Interviewer: The target is CcmA, a bacterial cell shape determination protein.
Target sequence: MPPAPPAPPLAPPRRVEVPMSTTNSKVSESIVAAGLTIEGKIEGNGNIRVSGRFKGNVNVKGELTIEPGASIDGEVKADTVYVGGEVRGHLVAASRVEFKESGTLVGDLKAGSLTVAAGSKMRGKVEFGWKEGEIEPSPASEPKLGLGH
Starting antibody, heavy-chain and light-chain variable domains: VH: EVQLQESGPSLVKPSQTLSLTCSVTGDSVTDNYWSWIRKFPGNKLEYMGYIDSSGNTIYHPSLKSRISITRDTSKNQYYLQLNSVTTEDTATYYCASYLLDVWGAGTTVTVSS VL: DIVLTQSPATLSVTPGDSVSLSCRASQSVVSLFHWYQQKSHESPRLLIKYASKLESGIPSRFSGSGSGTDFTLSINSVETEDFGMYFCQQSISDPWTFGGGTKLEIK

Structure prediction before any mutation:
């Protein structure tokens, strides 16, 4: 009996393509268009795109995209957040946060991972890469949030 | 550590312009959003407005016609100008960061003839 | 404008007492709601942000709760340095507004 062929090398893990959201996830239009200001809560499953101003809480399972010129003021929770505009408050991503060149955060950030483009600005308490149950860093000597260039 | 200090006159006559300076240390004036708040006699606080990192401003609607917030990056300062003051503008004026986590010491301005 | 109504106006306590200060909004502010302390001859100091998040450097005897329209600041075992004014503030709707304050004073 010939020897069994060696196991094929493991294929690279198939990358899950996360579609780039261009509109909100419902049959409706984008949730916050340029020129609009909305105050309230956004909760649920799906991908959200903000091109205007939103004040309140965002808590979605999915991707949140904040376009250049857009802003969110409040608490933001999503799986992945693309920051091309301004976030003022508290930002939490279960997976990752990606800052584009025009992205700004004034406030605190907690994420699984963080990608930062040159030109972005962030000021506040930043925690990333910590798994649930790992030692929480002591109140850090990080400066209080300010917007930097 | 960011520190803020207000300066300006303590007495302004009615119909004149109130001008205050906030000196910023430990941060660049272009690296944050900066606010003005005032506290009237009787403990009423009023958020007056802010200037963002690009120099754009947002003002309290009741003050919009007579307020100006500006900055000077070379001096690392930002400013409050309030035109046409009345005795109702007598207050303690504070500069503060946008999220109101850092405040200046405050300066008391009396509007009186 | 969103009106924030604080109660009581004055609260007289003995050091060691635990107290709760109330703030009610005229419409929902979700959790864009903050608490400040102002002692005599000092500027305001941020205590609690976003209804329940303790600001860095603030003692853990302070806590905040609530969402929507009804909010509470709790002080577990008041200390002598805690006496002063307490203000609530909303940041959801322009113009941003403050409550009228609660004075915490020694009995």
């Amino acid at each position: 009996m010939p020897p069994a062929p060696p196991a094929p090398p493991l294929a690279p893990p198939r990358r899950v393509e996360v579609p780039m959201s261009t509109t909100n996830s419902k049959v409706s239009e984008s949730i916050v268009a340029a020129g609009l200001t909305i105050e309230g809560k956004i909760e649920g499953n799906g991908n959200i795109r903000v091109s205007g101003r939103f004040k309140g809480n965002v808590n979605v399972k999915g991707e949140l995209t904040i376009e250049p010129g857009a802003s969110i003021d409040g608490e933001v929770k999503a799986d992945t957040v693309y920051v091309g505009g301004e976030v003022r408050g508290h930002l939490v991503a279960a997976s990752r946060v990606e800052f584009k060149e025009s992205g700004t955060l004034v406030g605190d950030l907690k994420a699984g991972s963080l990608t930062v483009a040159a030109g972005s600005k962030m000021r506040g308490k930043v925690e990333f890469g910590w798994k649930e149950g790992e030692i929480e860093p002591s109140p850090a000597s990080e400066p209080k949030l300010g917007l930097g260039h | 550590e960011v520190q803020l200090q207000e300066s300006g006159p303590s007495l302004v006559k009615p119909s004149q312009t109130l001008s205050l300076t906030c000196s910023v240390t430990g941060d660049s004036v272009t690296d944050n959003y900066w606010s003005w708040i005032r506290k009237f006699p009787g403990n009423k606080l009023e958020y007056m407005g802010y200037i963002d990192s690009s120099g754009n401003t947002i003002y309290h609607p009741s003050l919009k016609s007579r307020i100006s917030i500006t900055r000077d990056t070379s001096k690392n300062q930002y400013y409050l100008q309030l035109n046409s003051v009345t005795t109702e503008d007598t207050a303690t004026y504070y500069c503060a960061s946008y999220l109101l986590d850092v405040w200046g010491a405050g300066t008391t301005v009396t509007v009186s003839s | 404008d969103i009106v924030l109504t604080q109660s009581p106006a004055t609260l007289s306590v003995t050091p060691g007492d635990s107290v709760s200060l109330s703030c009610r909004a005229s419409q929902s502010v979700v959790s864009l709601f903050h608490w400040y302390q102002q002692k005599s001859h000092e500027s305001p100091r941020l205590l609690i942000k976003y209804a329940s998040k303790l600001e860095s450097g603030i003692p853990s005897r302070f806590s905040g709760s609530g969402s929507g329209t009804d909010f509470t600041l709790s002080i577990n075992s008041v200390e002598t340095e805690d006496f002063g004014m307490y203000f609530c503030q909303q940041s959801i709707s322009d113009p941003w507004t403050f409550g009228g304050g609660t004075k915490l004073e020694i009995k």
Everything said here about structure and binding is computed from modelled complexes of target and antibody, and none of it has been measured. Counting residues sequentially along each chain, what happens with light-chain V30H + D94W?

Designer: It ranks far lower than the starting design, which stays the running best. V30, in CDR-L1, rests against the target's G40, K41 and N57. D94, in CDR-L3, forms a salt bridge, a pairing of opposite charges, with the target's K55. The mutant has no reliably predicted placement, so its new contacts can't be read. Tryptophan carries no charge to pair with K55, which probably hurts, but the two mutations can't be separated here.

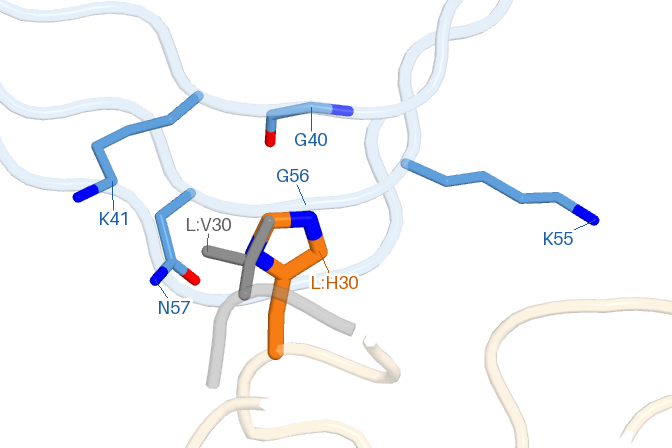
Light-chain V30H near the target's G40, K41, K55, G56 and N57, with the old side chain in gray, the new one in orange and the target's residues in blue. Only one of the repeated predictions is pictured each time, with dashes for its possible hydrogen bonds; the text counts only contacts that most of the models share.

Interviewer: Now one mutation on each chain: heavy-chain L99R + light-chain S93D.

Designer: That mutant also ranks far lower, and the starting design remains the running best. Heavy-chain L99, in CDR-H3, sits against the target's V106, while light-chain S93, in CDR-L3, only grazes the target's E39. Again the model gives no trustworthy placement. A likely problem is like charge: D93 would bring a negative charge towards E39, and R99 a positive one to a region that already holds the target's R88. Which matters more is unknown.

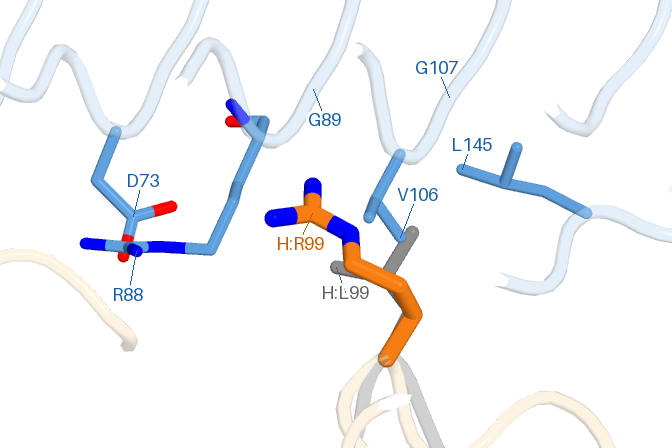
Heavy-chain L99R, laid onto the earlier design's pose, near the target's D73, R88, G89, V106, G107 and L145.

Interviewer: Light-chain S31T + K53R keeps the general character of both side chains. How does it fare?

Designer: It ranks higher and becomes the running best. In CDR-L1, T31 keeps the hydrogen bonds that S31 makes to the target's N57 and E75. In CDR-L2, R53 keeps lysine's salt bridge with E75 and its packing against H90, and adds a hydrogen bond to H90. That extra bond may help, but the antibody also settles slightly differently on the target, and the two mutations are tested only together.

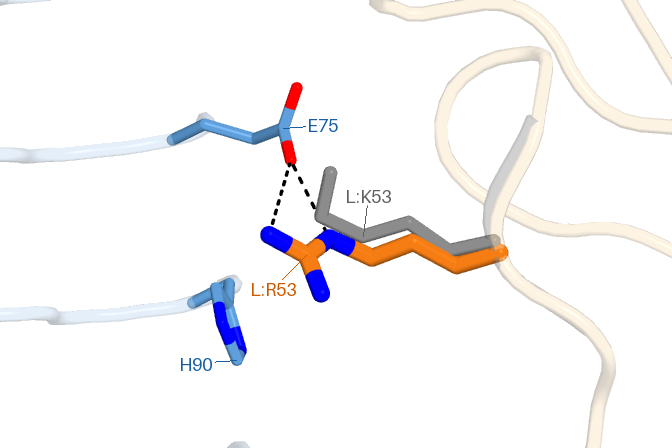
Light-chain K53R near the target's E75 and H90, with the old binder laid onto the new pose.

Interviewer: With T31 and R53 in place, what does light-chain V30T + I92Y do?

Designer: It ranks far lower, so the running best is unchanged. V30 nestles against the target's G40 and N57, whereas T30 makes only slight contact there and with G56. I92, in CDR-L3, lies against E39 and K55. Y92 instead reaches the backbone of G40 with its side chain, and its own backbone hydrogen-bonds to K55. Light-chain S93 loses a hydrogen bond to E39, while heavy-chain N32 gains packing against R123. The weaker nonpolar contact at position 30 is a plausible cost, though Y92 may share the blame.

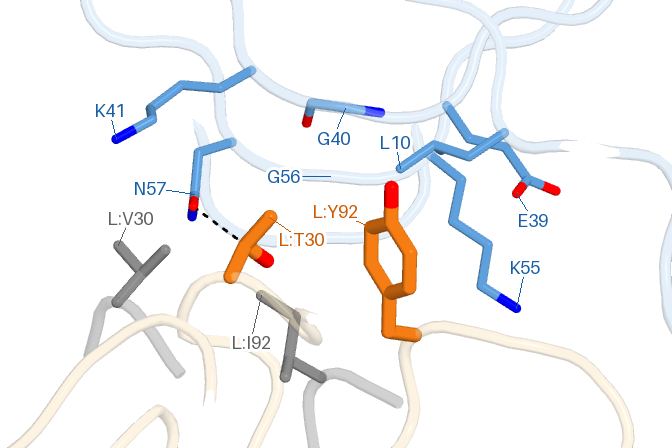
Light-chain V30T and I92Y near the target's L10, E39, G40, K41, K55, G56 and N57.

Interviewer: Next, heavy-chain Y33K + light-chain R53V.

Designer: This mutant ranks lower, and the running best stays. Y33, in CDR-H1, hydrogen-bonds to the target's E86 and stacks its ring against R88. K33 forms a salt bridge with E86, but its positive charge sits close to that of R88. On the light chain, V53 gives up arginine's salt bridge and its contacts with H90, keeping only a light brush with E75. Y50 gains a hydrogen bond to D73, and S93 loses one to E39. Losing the charge at position 53 and crowding R88 with another could both contribute.

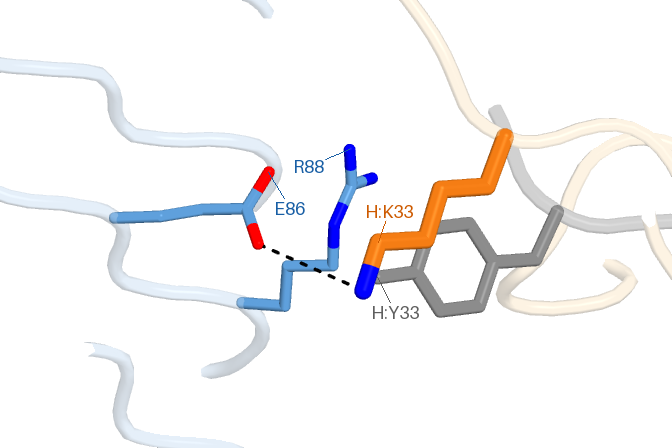
Heavy-chain Y33K near the target's E86 and R88.

Interviewer: Back to CDR-L1, with light-chain T31S + L32N.

Designer: The mutant ranks about level with the running best, so it is not carried forward. S31 merely skims N57, without the hydrogen bonds T31 makes to N57 and E75. L32 packs against the target's G56 and G74; N32 gives that up, and its side chain hydrogen-bonds to the backbone of D73. Light-chain Y50 also gains a hydrogen bond to D73. The losses at position 31 may offset the gains around D73.

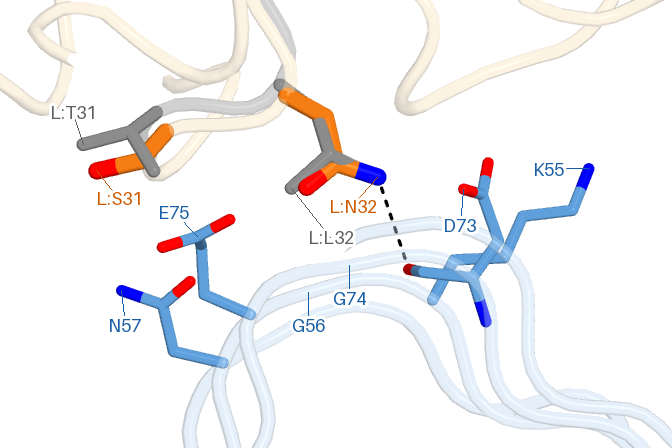
Light-chain T31S and L32N near the target's K55, G56, N57, D73, G74 and E75.

Interviewer: And L32N with a different partner, light-chain L32N + I92L, leaving T31 alone?

Designer: It ranks higher and is the new running best. N32 makes the same side-chain hydrogen bond to the backbone of D73, in place of leucine's packing on G56 and G74. L92 covers the same target residues as I92, namely E39 and K55. A polar side chain at position 32 suits the exposed backbone at D73, so N32 may well help, but I92L could also contribute.

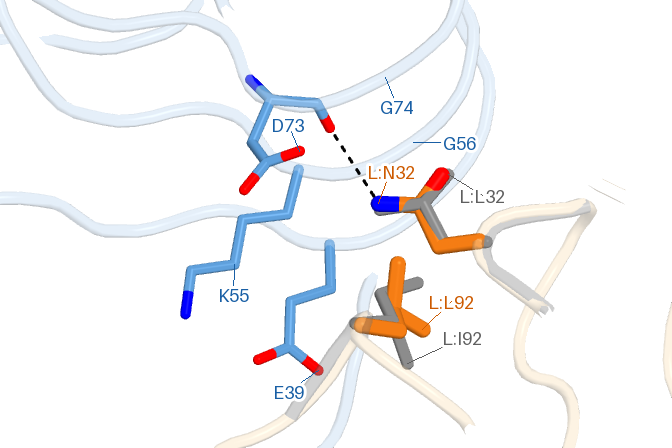
Light-chain L32N and I92L near the target's E39, K55, G56, D73 and G74, with the old binder laid onto the new pose.

Interviewer: What about the edge of the interface, with heavy-chain T30Q + light-chain S56W?

Designer: No real change in rank, and the running best stays as it is. Heavy-chain position 30, in CDR-H1, makes no lasting contact with the target as either threonine or glutamine. In CDR-L2, S56 just reaches the target's K125, while W56 lies firmly against it. That added contact brings no clear predicted benefit, perhaps because it sits apart from the main contacts.

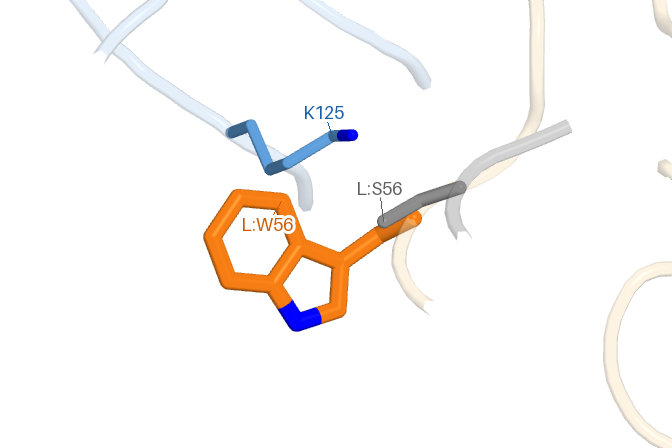
Light-chain S56W near the target's K125.

Interviewer: Two light-chain positions return with new residues: V30I + D94V.

Designer: That ranks lower, and the running best holds. I30 rests on the same target residues as V30: G40, K41 and N57. The visible loss is at position 94, where valine only skirts K55 and the salt bridge is gone. Heavy-chain N32 gains a hydrogen bond to R88, which evidently doesn't make up the difference. Losing the negative charge opposite K55 is the likelier cause, although V30I is not tested alone.

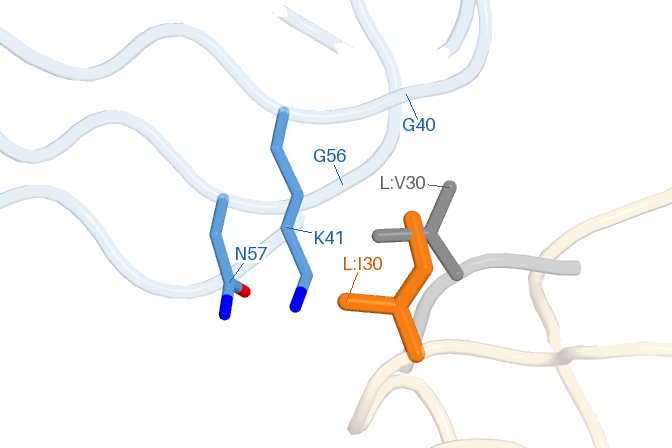
Light-chain V30I near the target's G40, K41, G56 and N57.

Interviewer: Two tyrosines are replaced in heavy-chain Y33F + light-chain Y50N.

Designer: The mutant ranks far lower, and the running best is kept. Heavy-chain Y33 hydrogen-bonds to E86 and packs against R88. Light-chain Y50, in CDR-L2, hydrogen-bonds to D73 and covers G74, E75 and G89. No dependable placement is predicted for the mutant. Phenylalanine lacks the hydroxyl needed for the bond to E86, and asparagine is too small to cover what tyrosine covers, so either change could do harm.

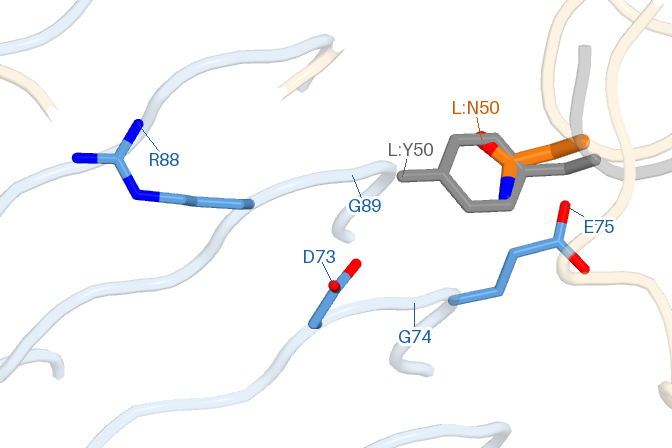
Light-chain Y50N near the target's D73, G74, E75, R88 and G89.

Interviewer: How does heavy-chain Y50T + light-chain L92V compare?

Designer: It ranks lower, so nothing is carried forward. Heavy-chain Y50, in CDR-H2, has no lasting contact with the target, and neither does T50. Light-chain V92 still packs against E39 and K55, as L92 does. The contacts don't explain the drop.

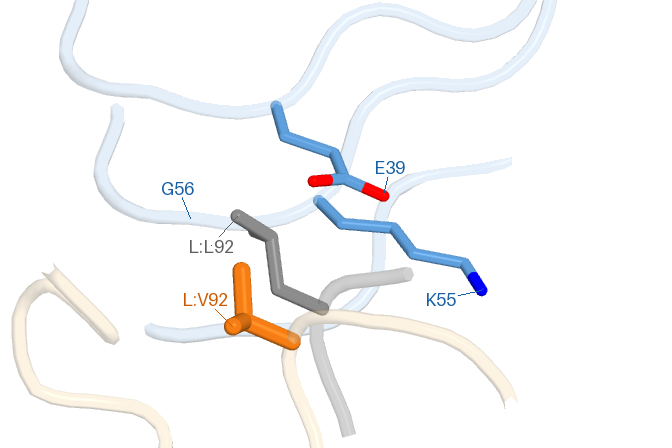
Light-chain L92V near the target's E39, K55 and G56.

Interviewer: Heavy-chain D27S + light-chain R53K changes a charged residue on each chain.

Designer: The two rank about the same, and the running best stays. In CDR-H1, D27 forms a salt bridge with the target's R123; S27 makes a hydrogen bond instead, while neighbouring heavy-chain D31 picks up a salt bridge with R123. K53 keeps the salt bridge with E75 and the packing on H90, but loses arginine's hydrogen bond to H90. D31 may compensate for the missing charge at position 27, and lysine looks like a workable stand-in for arginine.

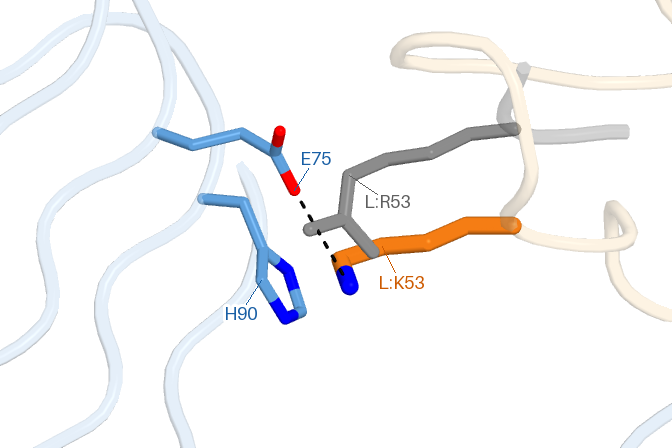
Light-chain R53K near the target's E75 and H90.

Interviewer: CDR-H3 comes up again, in heavy-chain L99D + light-chain S52T.

Designer: It ranks higher and becomes the running best. L99 packs against V106; D99 gives that up for a salt bridge with R88. Light-chain position 52, in CDR-L2, makes no lasting contact before or after, while V30 gains packing on G56. The new pairing of opposite charges is the likeliest reason, though S52T can't be ruled out as a contributor.

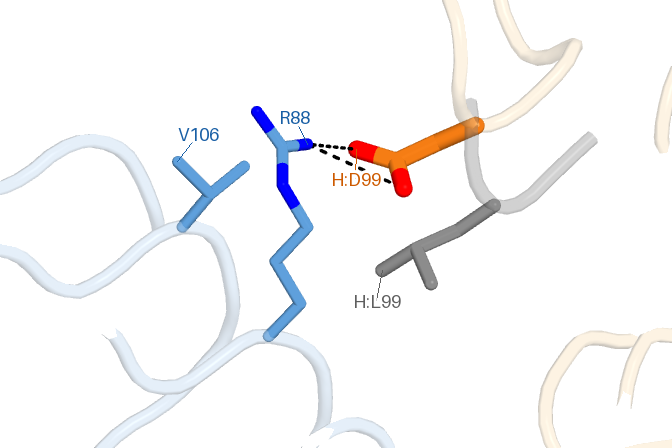
Heavy-chain L99D near the target's R88 and V106.

Interviewer: On that background, what does light-chain R53E + S56D do?

Designer: It ranks lower, leaving the running best in place. In the current pose, R53 forms its salt bridge with the target's D108 and also bonds to and packs on H90. E53 keeps the H90 contacts but sets a negative charge near both E75 and D108. D56 gains a salt bridge with K125, and V30 loses its packing on G56. Repulsion at position 53 probably outweighs the new pairing at the edge.

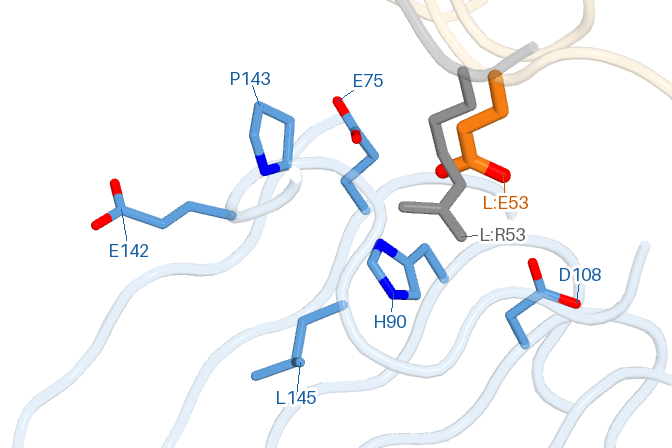
Light-chain R53E near the target's E75, H90, D108, E142, P143 and L145.

Interviewer: And light-chain L92S + D94R?

Designer: Far lower in rank, so the running best stands. L92 packs against E39 and K55, and D94 pairs with K55. The mutant's placement can't be trusted, but R94 would set a positive charge towards K55, and serine offers much less nonpolar surface than leucine. The two effects can't be told apart.

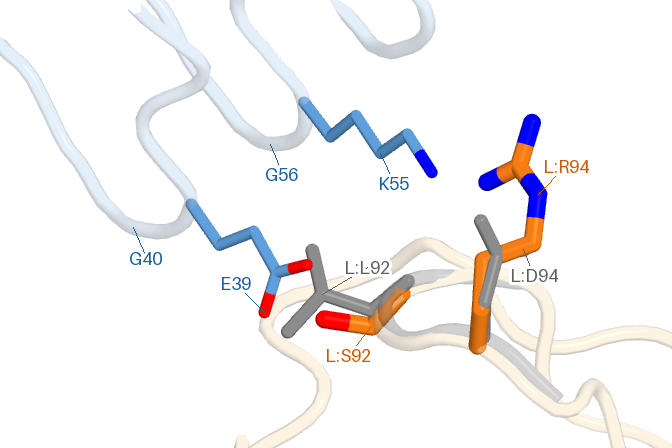
Light-chain L92S and D94R, laid onto the earlier design's pose, near the target's E39, G40, K55 and G56.

Interviewer: Which design finishes on top?

Designer: The mutant that introduces heavy-chain L99D and light-chain S52T, on top of light-chain S31T, L32N, K53R and I92L. It ranks far higher than the starting design, and its interface is predicted with confidence.
Final antibody, heavy-chain and light-chain variable domains: VH: EVQLQESGPSLVKPSQTLSLTCSVTGDSVTDNYWSWIRKFPGNKLEYMGYIDSSGNTIYHPSLKSRISITRDTSKNQYYLQLNSVTTEDTATYYCASYDLDVWGAGTTVTVSS VL: DIVLTQSPATLSVTPGDSVSLSCRASQSVVTNFHWYQQKSHESPRLLIKYATRLESGIPSRFSGSGSGTDFTLSINSVETEDFGMYFCQQSLSDPWTFGGGTKLEIK

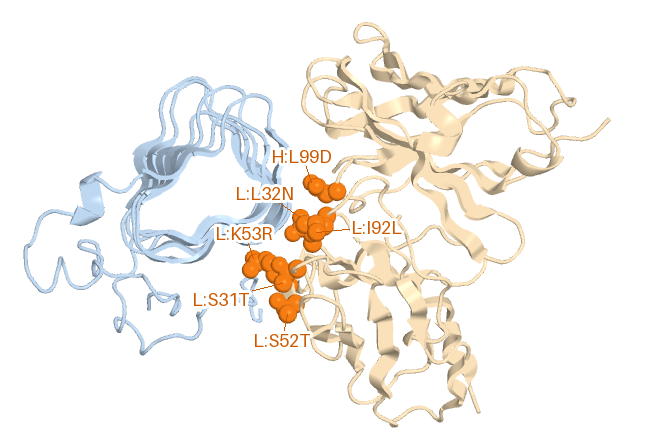
The whole final complex, with the target in pale blue, the binder in pale orange and the side chains that differ from the start as orange spheres.

Interviewer: So what does this target want from a binder?

Designer: The predictions favor matching its charges. Negative side chains suit the positive patches: light-chain D94 opposite K55, heavy-chain D99 opposite R88, and heavy-chain D27 and D31 near R123 and K121. Position 27 tolerates serine, at least when D31 can step in. Light-chain position 53 wants a positive side chain, arginine or lysine, near E75, H90 and D108; the mutants with valine or glutamate there rank lower.

Between those charges, light-chain position 30 favors a compact nonpolar residue such as valine against G40, K41, G56 and N57. Isoleucine keeps most of that contact, but its own effect is unresolved. Position 92 seems to prefer leucine or isoleucine over E39 and K55, though every mutation there is paired with another. T31 and N32 supply hydrogen bonds to N57, E75 and the backbone of D73. Tyrosine looks valuable at heavy-chain position 33 and light-chain position 50, where it combines a ring with a hydrogen-bonding group.

What to avoid is like charge facing like, such as arginine towards K55 or glutamate beside E75 and D108, and giving up central contacts for new ones at the edge near K125. Because the mutations are tested in pairs, most of these preferences remain inferences, not isolated effects.